Q: A phenylalanine sits beside a glutamate in the target's last helix, within the site this nanobody covers. The target is a DNA-binding helix-turn-helix protein from Weissella, possibly just one domain of it.

Target sequence: MQLGEKITKLRQKMRMNQGEFARLIHVHQSTVSRYERNHIRPDTDTLLILSSLAEVSIHEFLSNRGE

Starting nanobody: QVQLVESGGGSVQAGGSLRLSCAASGNTDSIKIMGWFRQAPGKEREGVAALVPLFDDTYYADSVKGRFTVSLDNAKNTVYLQMNSLKPEDTALYYCAADPRADPEFLKRPGEVAYWGQGTQVTVSA

Computed backbone of the complex, before any changes:
Amino acid sequence: MQLGEKITKLRQKMRMNQGEFARLIHVHQSTVSRYERNHIRPDTDTLLILSSLAEVSIHEFLSNRGE
Amino acid sequence: QVQLVESGGGSVQAGGSLRLSCAASGNTDSIKIMGWFRQAPGKEREGVAALVPLFDDTYYADSVKGRFTVSLDNAKNTVYLQMNSLKPEDTALYYCAADPRADPEFLKRPGEVAYWGQGTQVTVSA
């Protein structure tokens, strides 16, 4: 699963829309949309927030197990 | 605070199939990775298969790839191990395992696993 899809899964697990999630992680809603579509990659500070919210290591969060 | 109960073990001839189940109860929202380890007599406990529920990421030992499939029923907090094309070398006590933090190295680090089931025996005869 690519990083954008993992961000979508985390947000949906938290039962948040993109606007709510954007406020939680301190970005604009359009930025969340771009993360989820793999158009841009979150910076390190944002990845730390995301991995903490998901309770997974950064290694697991960035892992791509697809072909 | 988490209990794991395995079922589905038994005896089968080589080439057969078995499906193991592991039901989780207690503080199951804390579980971020679940999987299976096994231990044959006189050998070290080894990782078999694991799944990260949030992302549906799966991990397998090389010896079982293509033959075993790990899956999850989120509604029942139950992880399954479908074991096909069983070989006598698969004979072992199979343990369900779970941890509150997911990492790709889960199967390589049995000493860091927080929760264990009691084990279910799988015996594969020639």

How does the nanobody sit at first?

A: Its CDR2 lies against target K6, E60 and F61, CDR3 runs along target V56 to E60, and CDR1 reaches target E55. Numbering is sequential along each chain, not an antibody scheme. All structures and binding effects here are model predictions, so experiments might show something different.

Q: The first step is Y59E in CDR2, where the tyrosine hydrogen-bonds to target E60. What happens?

A: Predicted binding is weaker, and the model finds no reliable pose. A carboxylate in place of a hydrogen-bond donor probably repels target E60. The start remains the reference, the best design so far.

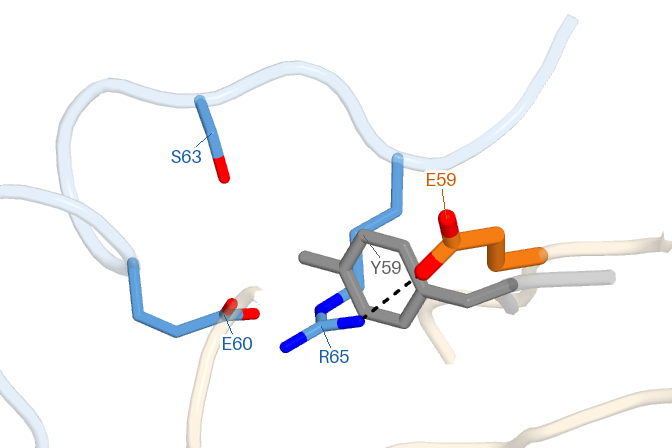
Y59E near target E60, S63 and R65, with the old side chain gray, the new one orange and target residues blue. Each close-up shows one of several predicted models, with close polar atoms joined by dashes; only those that persist from model to model count as bonds in the text.

Q: What about P104E in CDR3? The proline rests against target H59 and E60.

A: The modelled interface improves, making this the reference. Binder E104 keeps the contact with target H59 and hydrogen-bonds to target S57, which a proline side chain cannot do. That may outweigh the losses: binder K32's salt bridge, D103's hydrogen bond and F55's contact with target E60.

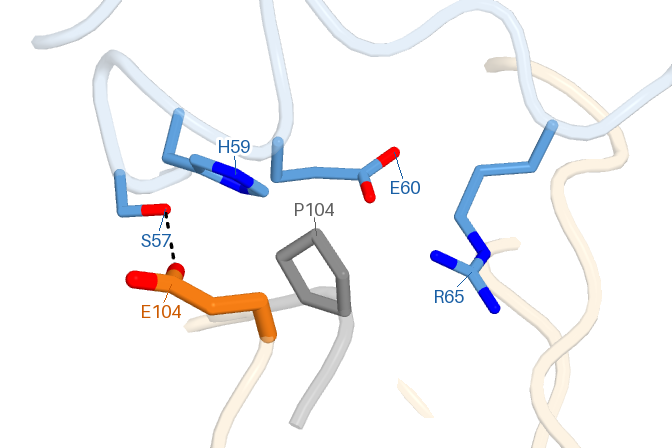
P104E with target S57, H59, E60 and R65.

Q: Binder F55, in CDR2, nestles among target M1, K6, V56 and F61. How does F55Q fare?

A: It is much less likely to bind, by the model, and has no dependable placement. A polar amide is presumably a poor substitute for a ring in this largely hydrophobic patch.

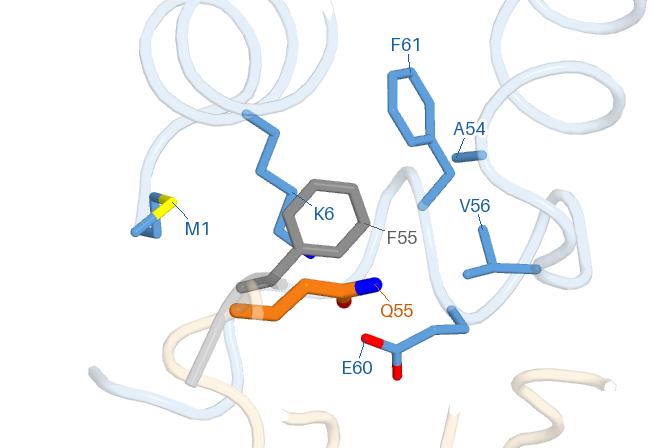
F55Q overlaid on the reference pose, with target M1, K6, V56 and F61.

Q: Next is A102G in CDR3. The alanine touches target V56, and its backbone hydrogen-bonds to the backbones of target E55 and S57.

A: Predicted affinity is higher, and the edit is carried forward. The side-chain contact goes, but the backbone bonds stay and binder K32 regains its salt bridge with target E55. Glycine may let the loop settle more comfortably against the target's main chain.

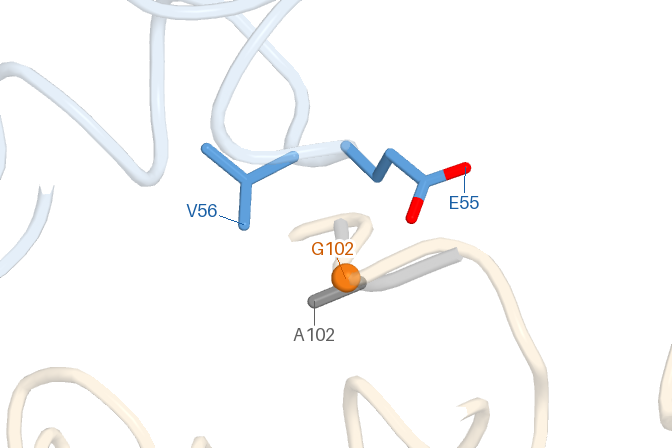
A102G beside target E55 and V56.

Q: And Y59Q? The tyrosine now lies against target E60 and R65, still hydrogen-bonding to E60.

A: The modelled interface deteriorates sharply. Glutamine only grazes those residues. Although it can donate hydrogen bonds, it seems to lack the reach and flat surface needed here.

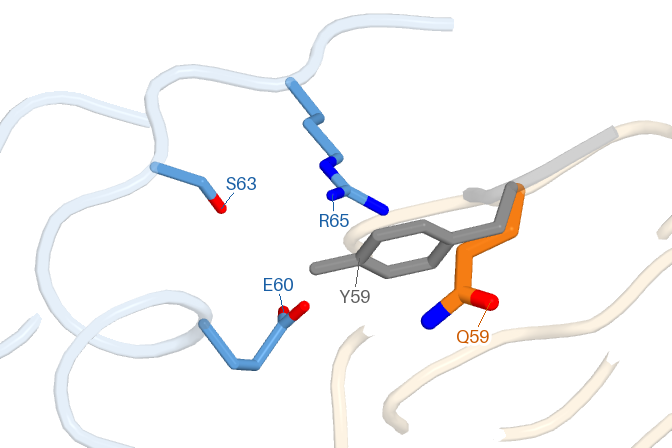
Y59Q with target E60, S63 and R65.

Q: What of P100R+D103S in CDR3? The proline just brushes target E55, and the aspartate target S57.

A: The pair is computed to be favorable and joins the reference. The new side chains are just as peripheral, so contacts do not explain the gain. Added positive charge near an acidic stretch of the target might help, but neither edit can be credited alone.

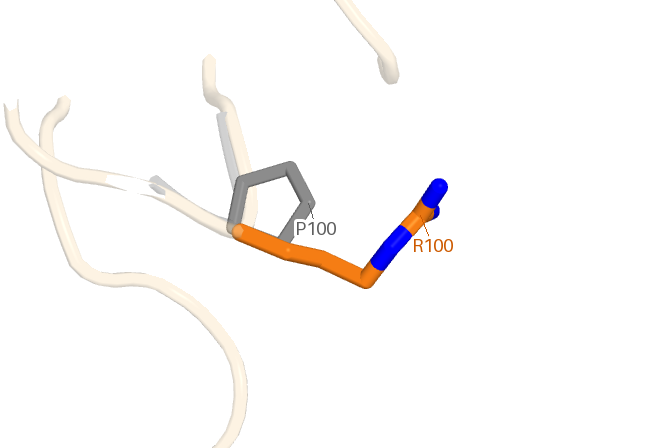
P100R, with no target residue close enough to be drawn.

Q: In CDR1, K32 leans on target E55 and forms a salt bridge with it. What does K32L do?

A: Predicted binding is far weaker, with no trustworthy pose. Leucine keeps a hydrocarbon chain but cannot pair with a carboxylate, which suggests that the charge matters.

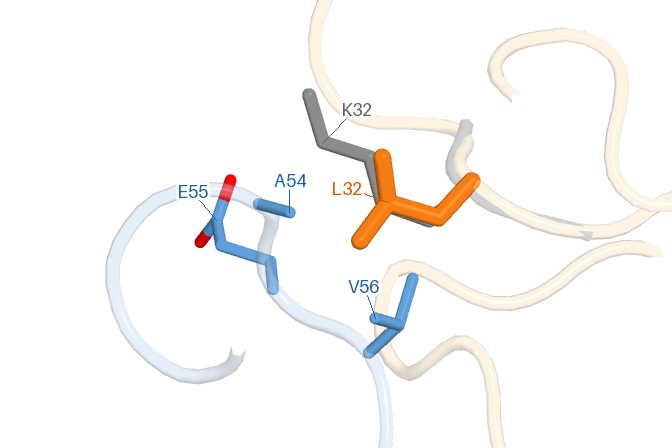
K32L overlaid on the reference pose, with target A54, E55 and V56.

Q: Then comes Y59T+R101Q. The tyrosine bonds to target E60, while the CDR3 arginine lies against target S57.

A: Together they give much lower predicted affinity. Binder T59 only skims target R65. Binder Q101 moves to target V56 and hydrogen-bonds to its backbone, and binder L54 picks up target A54. Losing the bond to E60 is a plausible cause, though either edit could contribute.

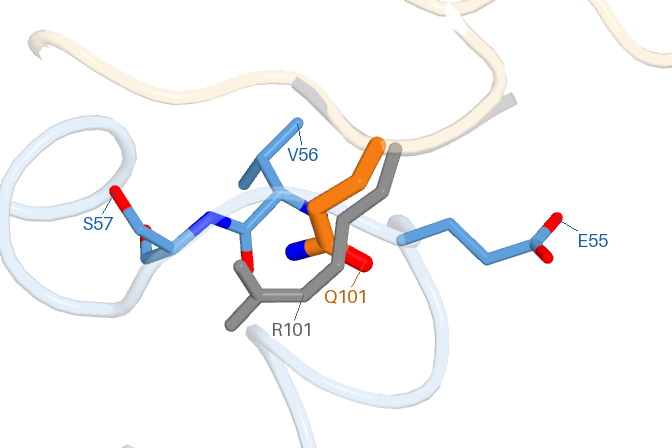
R101Q with target E55, V56 and S57.

Q: How about R101K+S103P, where the arginine contacts target S57 and the serine hardly reaches it?

A: This is computed to be strongly unfavorable. Binder K101 finds no lasting partner, while P103 meets target V56 and E60. Binder G102 loses its backbone bonds, and F55 loses target V56. Proline may distort the loop, but its effect is not isolated.

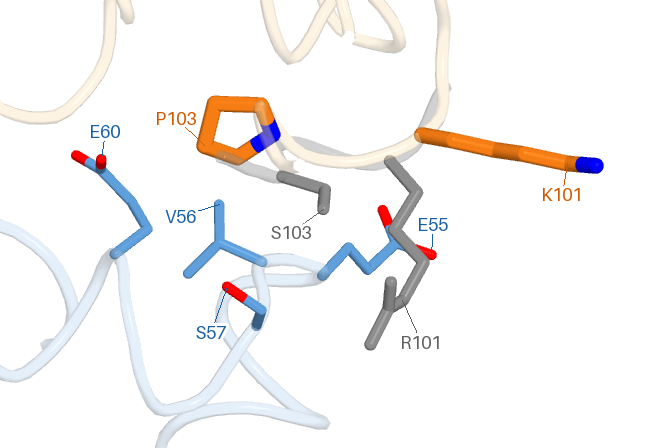
R101K+S103P with target E55, V56, S57 and E60.

Q: Binder G102 pairs with the backbone of target E55 and S57. What follows from G102S?

A: The model makes this design far less likely to bind. Serine touches target V56, but the backbone bonds disappear, as does binder R101's contact with target S57. Even a small side chain appears to crowd this close approach.

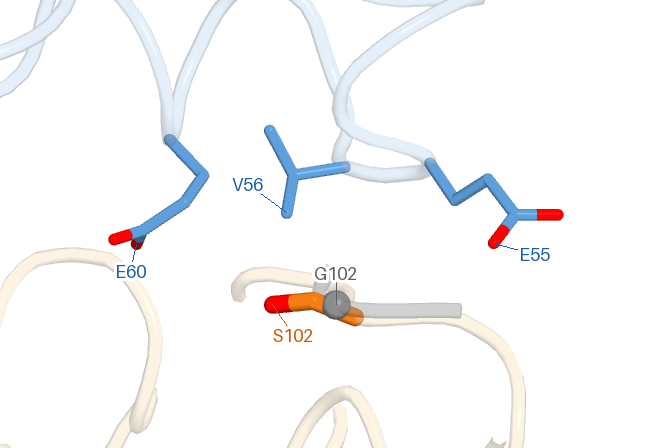
G102S near target E55, V56 and E60.

Q: Consider T58Y+Y59D in CDR2. The threonine has a backbone hydrogen bond with target R65, and the tyrosine engages target E60.

A: Predicted affinity is lower. Binder Y58 keeps the backbone bond and adds contact with target G66 and E67, while binder D59 forms a salt bridge with target R65. These gains apparently fail to replace the hold on E60, though the edits cannot be separated.

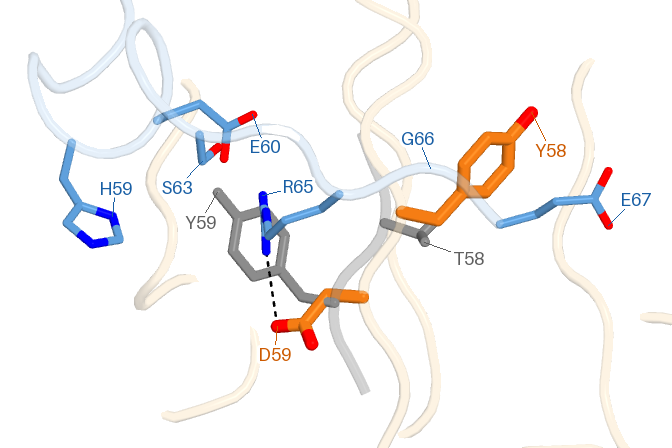
T58Y+Y59D with target E60, R65, G66 and E67.

Q: Y59F removes only the hydroxyl that bonds to target E60. What is the result?

A: The modelled interface deteriorates, though less than with glutamine. The ring still lies against target E60 and also meets R65, but the hydrogen bond is gone. Both ring and hydroxyl therefore seem to contribute.

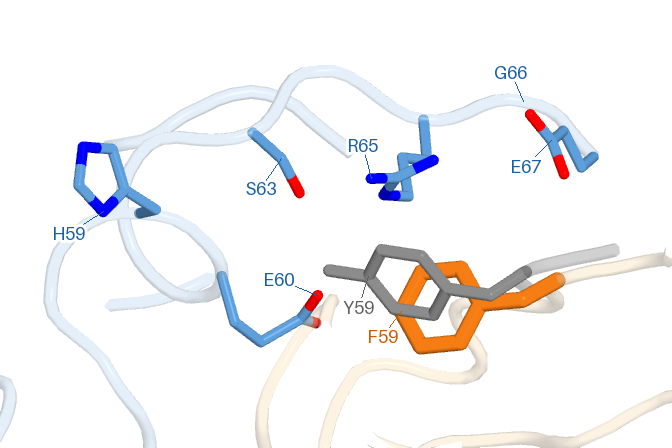
Y59F with target E60, S63 and R65.

Q: R101Y+G102L changes the arginine against target S57 and the glycine bonded to the backbone of target E55 and S57. How does it do?

A: Predicted binding is much weaker, and no convincing pose emerges. Leucine probably cannot fit where serine already disturbs the pairing, although the tyrosine may share the blame.

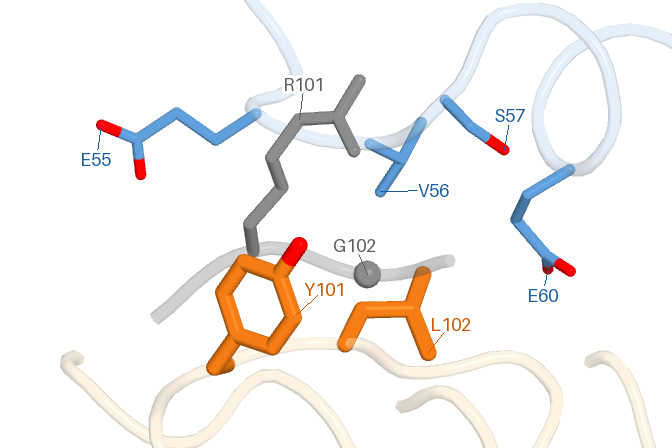
R101Y+G102L with target E55, V56, S57 and E60.

Q: And R101N+E104Y? Both old residues touch target S57, the glutamate through a hydrogen bond, and the glutamate also rests on target H59.

A: By the model, binding becomes far less likely. Binder N101 makes only a glancing contact with target E55, and binder Y104 keeps just target H59. Neither holds S57, which may account for the drop.

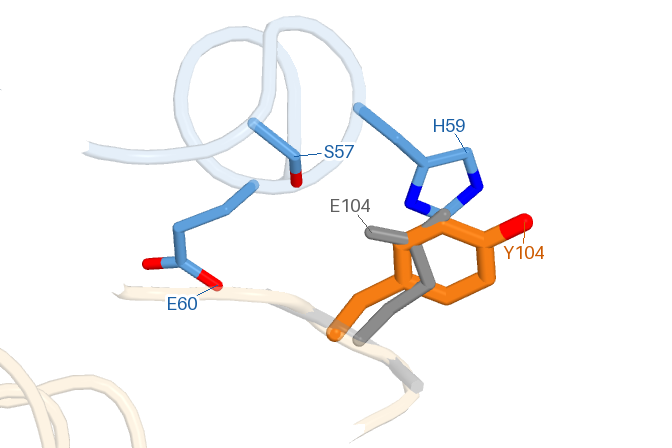
E104Y with target S57, H59 and E60.

Q: E104K reverses the charge of that same glutamate next to target S57 and H59. What comes of it?

A: Predicted affinity is far lower. Lysine still touches target H59, and binder F55 regains target E60, but the hydrogen bond to target S57 is lost along with binder R101's contact there. That serine seems to favor an acceptor, which lysine's side chain is not.

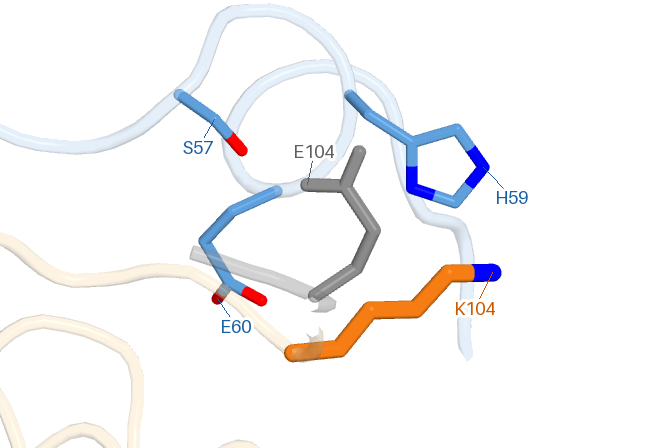
E104K with target S57, H59 and E60.

Q: Take F55M+R101K. The phenylalanine contacts target M1, K6, A54, V56 and F61, and the arginine target S57.

A: The combination is computed to be very unfavorable. Binder M55 retains only target K6 and F61, and binder K101 shifts to target V56. Binder L54 gains target A54 and a backbone hydrogen bond to target K9. Methionine probably fills the patch less well than a ring, but the lysine could also be costly.

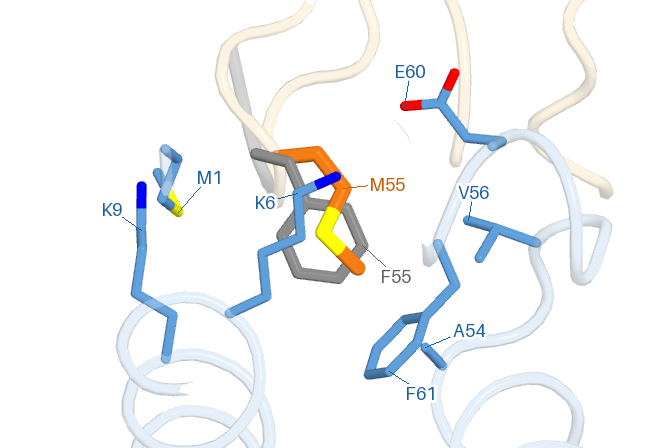
F55M with target M1, K6, A54, V56 and F61.

Q: What does G102M do to the glycine that pairs with the backbone of target E55 and S57?

A: Predicted binding falls steeply, and the pose cannot be settled. Flexible as methionine is, there appears to be no room for it.

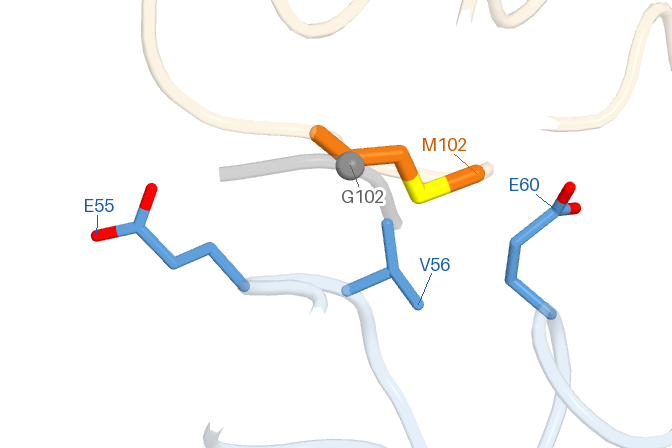
G102M near target E55, V56 and E60.

Q: Which design is best overall?

A: The one carrying P100R+A102G+D103S+P104E, all in CDR3. It is much more likely to bind than the start, by the model, and its interface is predicted with confidence.

Final nanobody: QVQLVESGGGSVQAGGSLRLSCAASGNTDSIKIMGWFRQAPGKEREGVAALVPLFDDTYYADSVKGRFTVSLDNAKNTVYLQMNSLKPEDTALYYCAADRRGSEEFLKRPGEVAYWGQGTQVTVSA

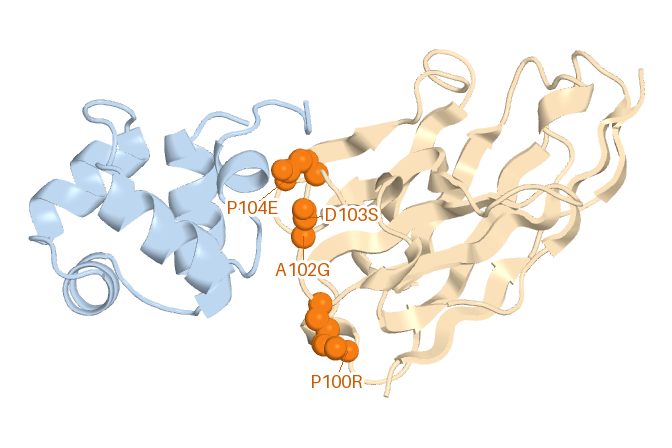
The final complex, target pale blue and binder pale orange, with side chains that differ from the start as orange spheres.

Q: What does this target want from a binder?

A: The predictions favor an aromatic ring at binder position 55, in the patch around target V56 and F61, and a tyrosine at 59 that offers target E60 both ring and hydroxyl. They favor lysine at 32 opposite target E55, glycine at 102 for backbone pairing with target E55 and S57, and glutamate at 104 for target S57. Binder L54 against target K9 and K13, and D57's salt bridge with target K6, complete the interface but were never varied. Arginine at 101 looks worth keeping, though it only changed alongside other edits.

The predictions disfavor a polar side chain at binder position 55, loss of charge at 32, bulk at 102, lysine at 104, and trading Y59's bond to target E60 for contacts with target R65.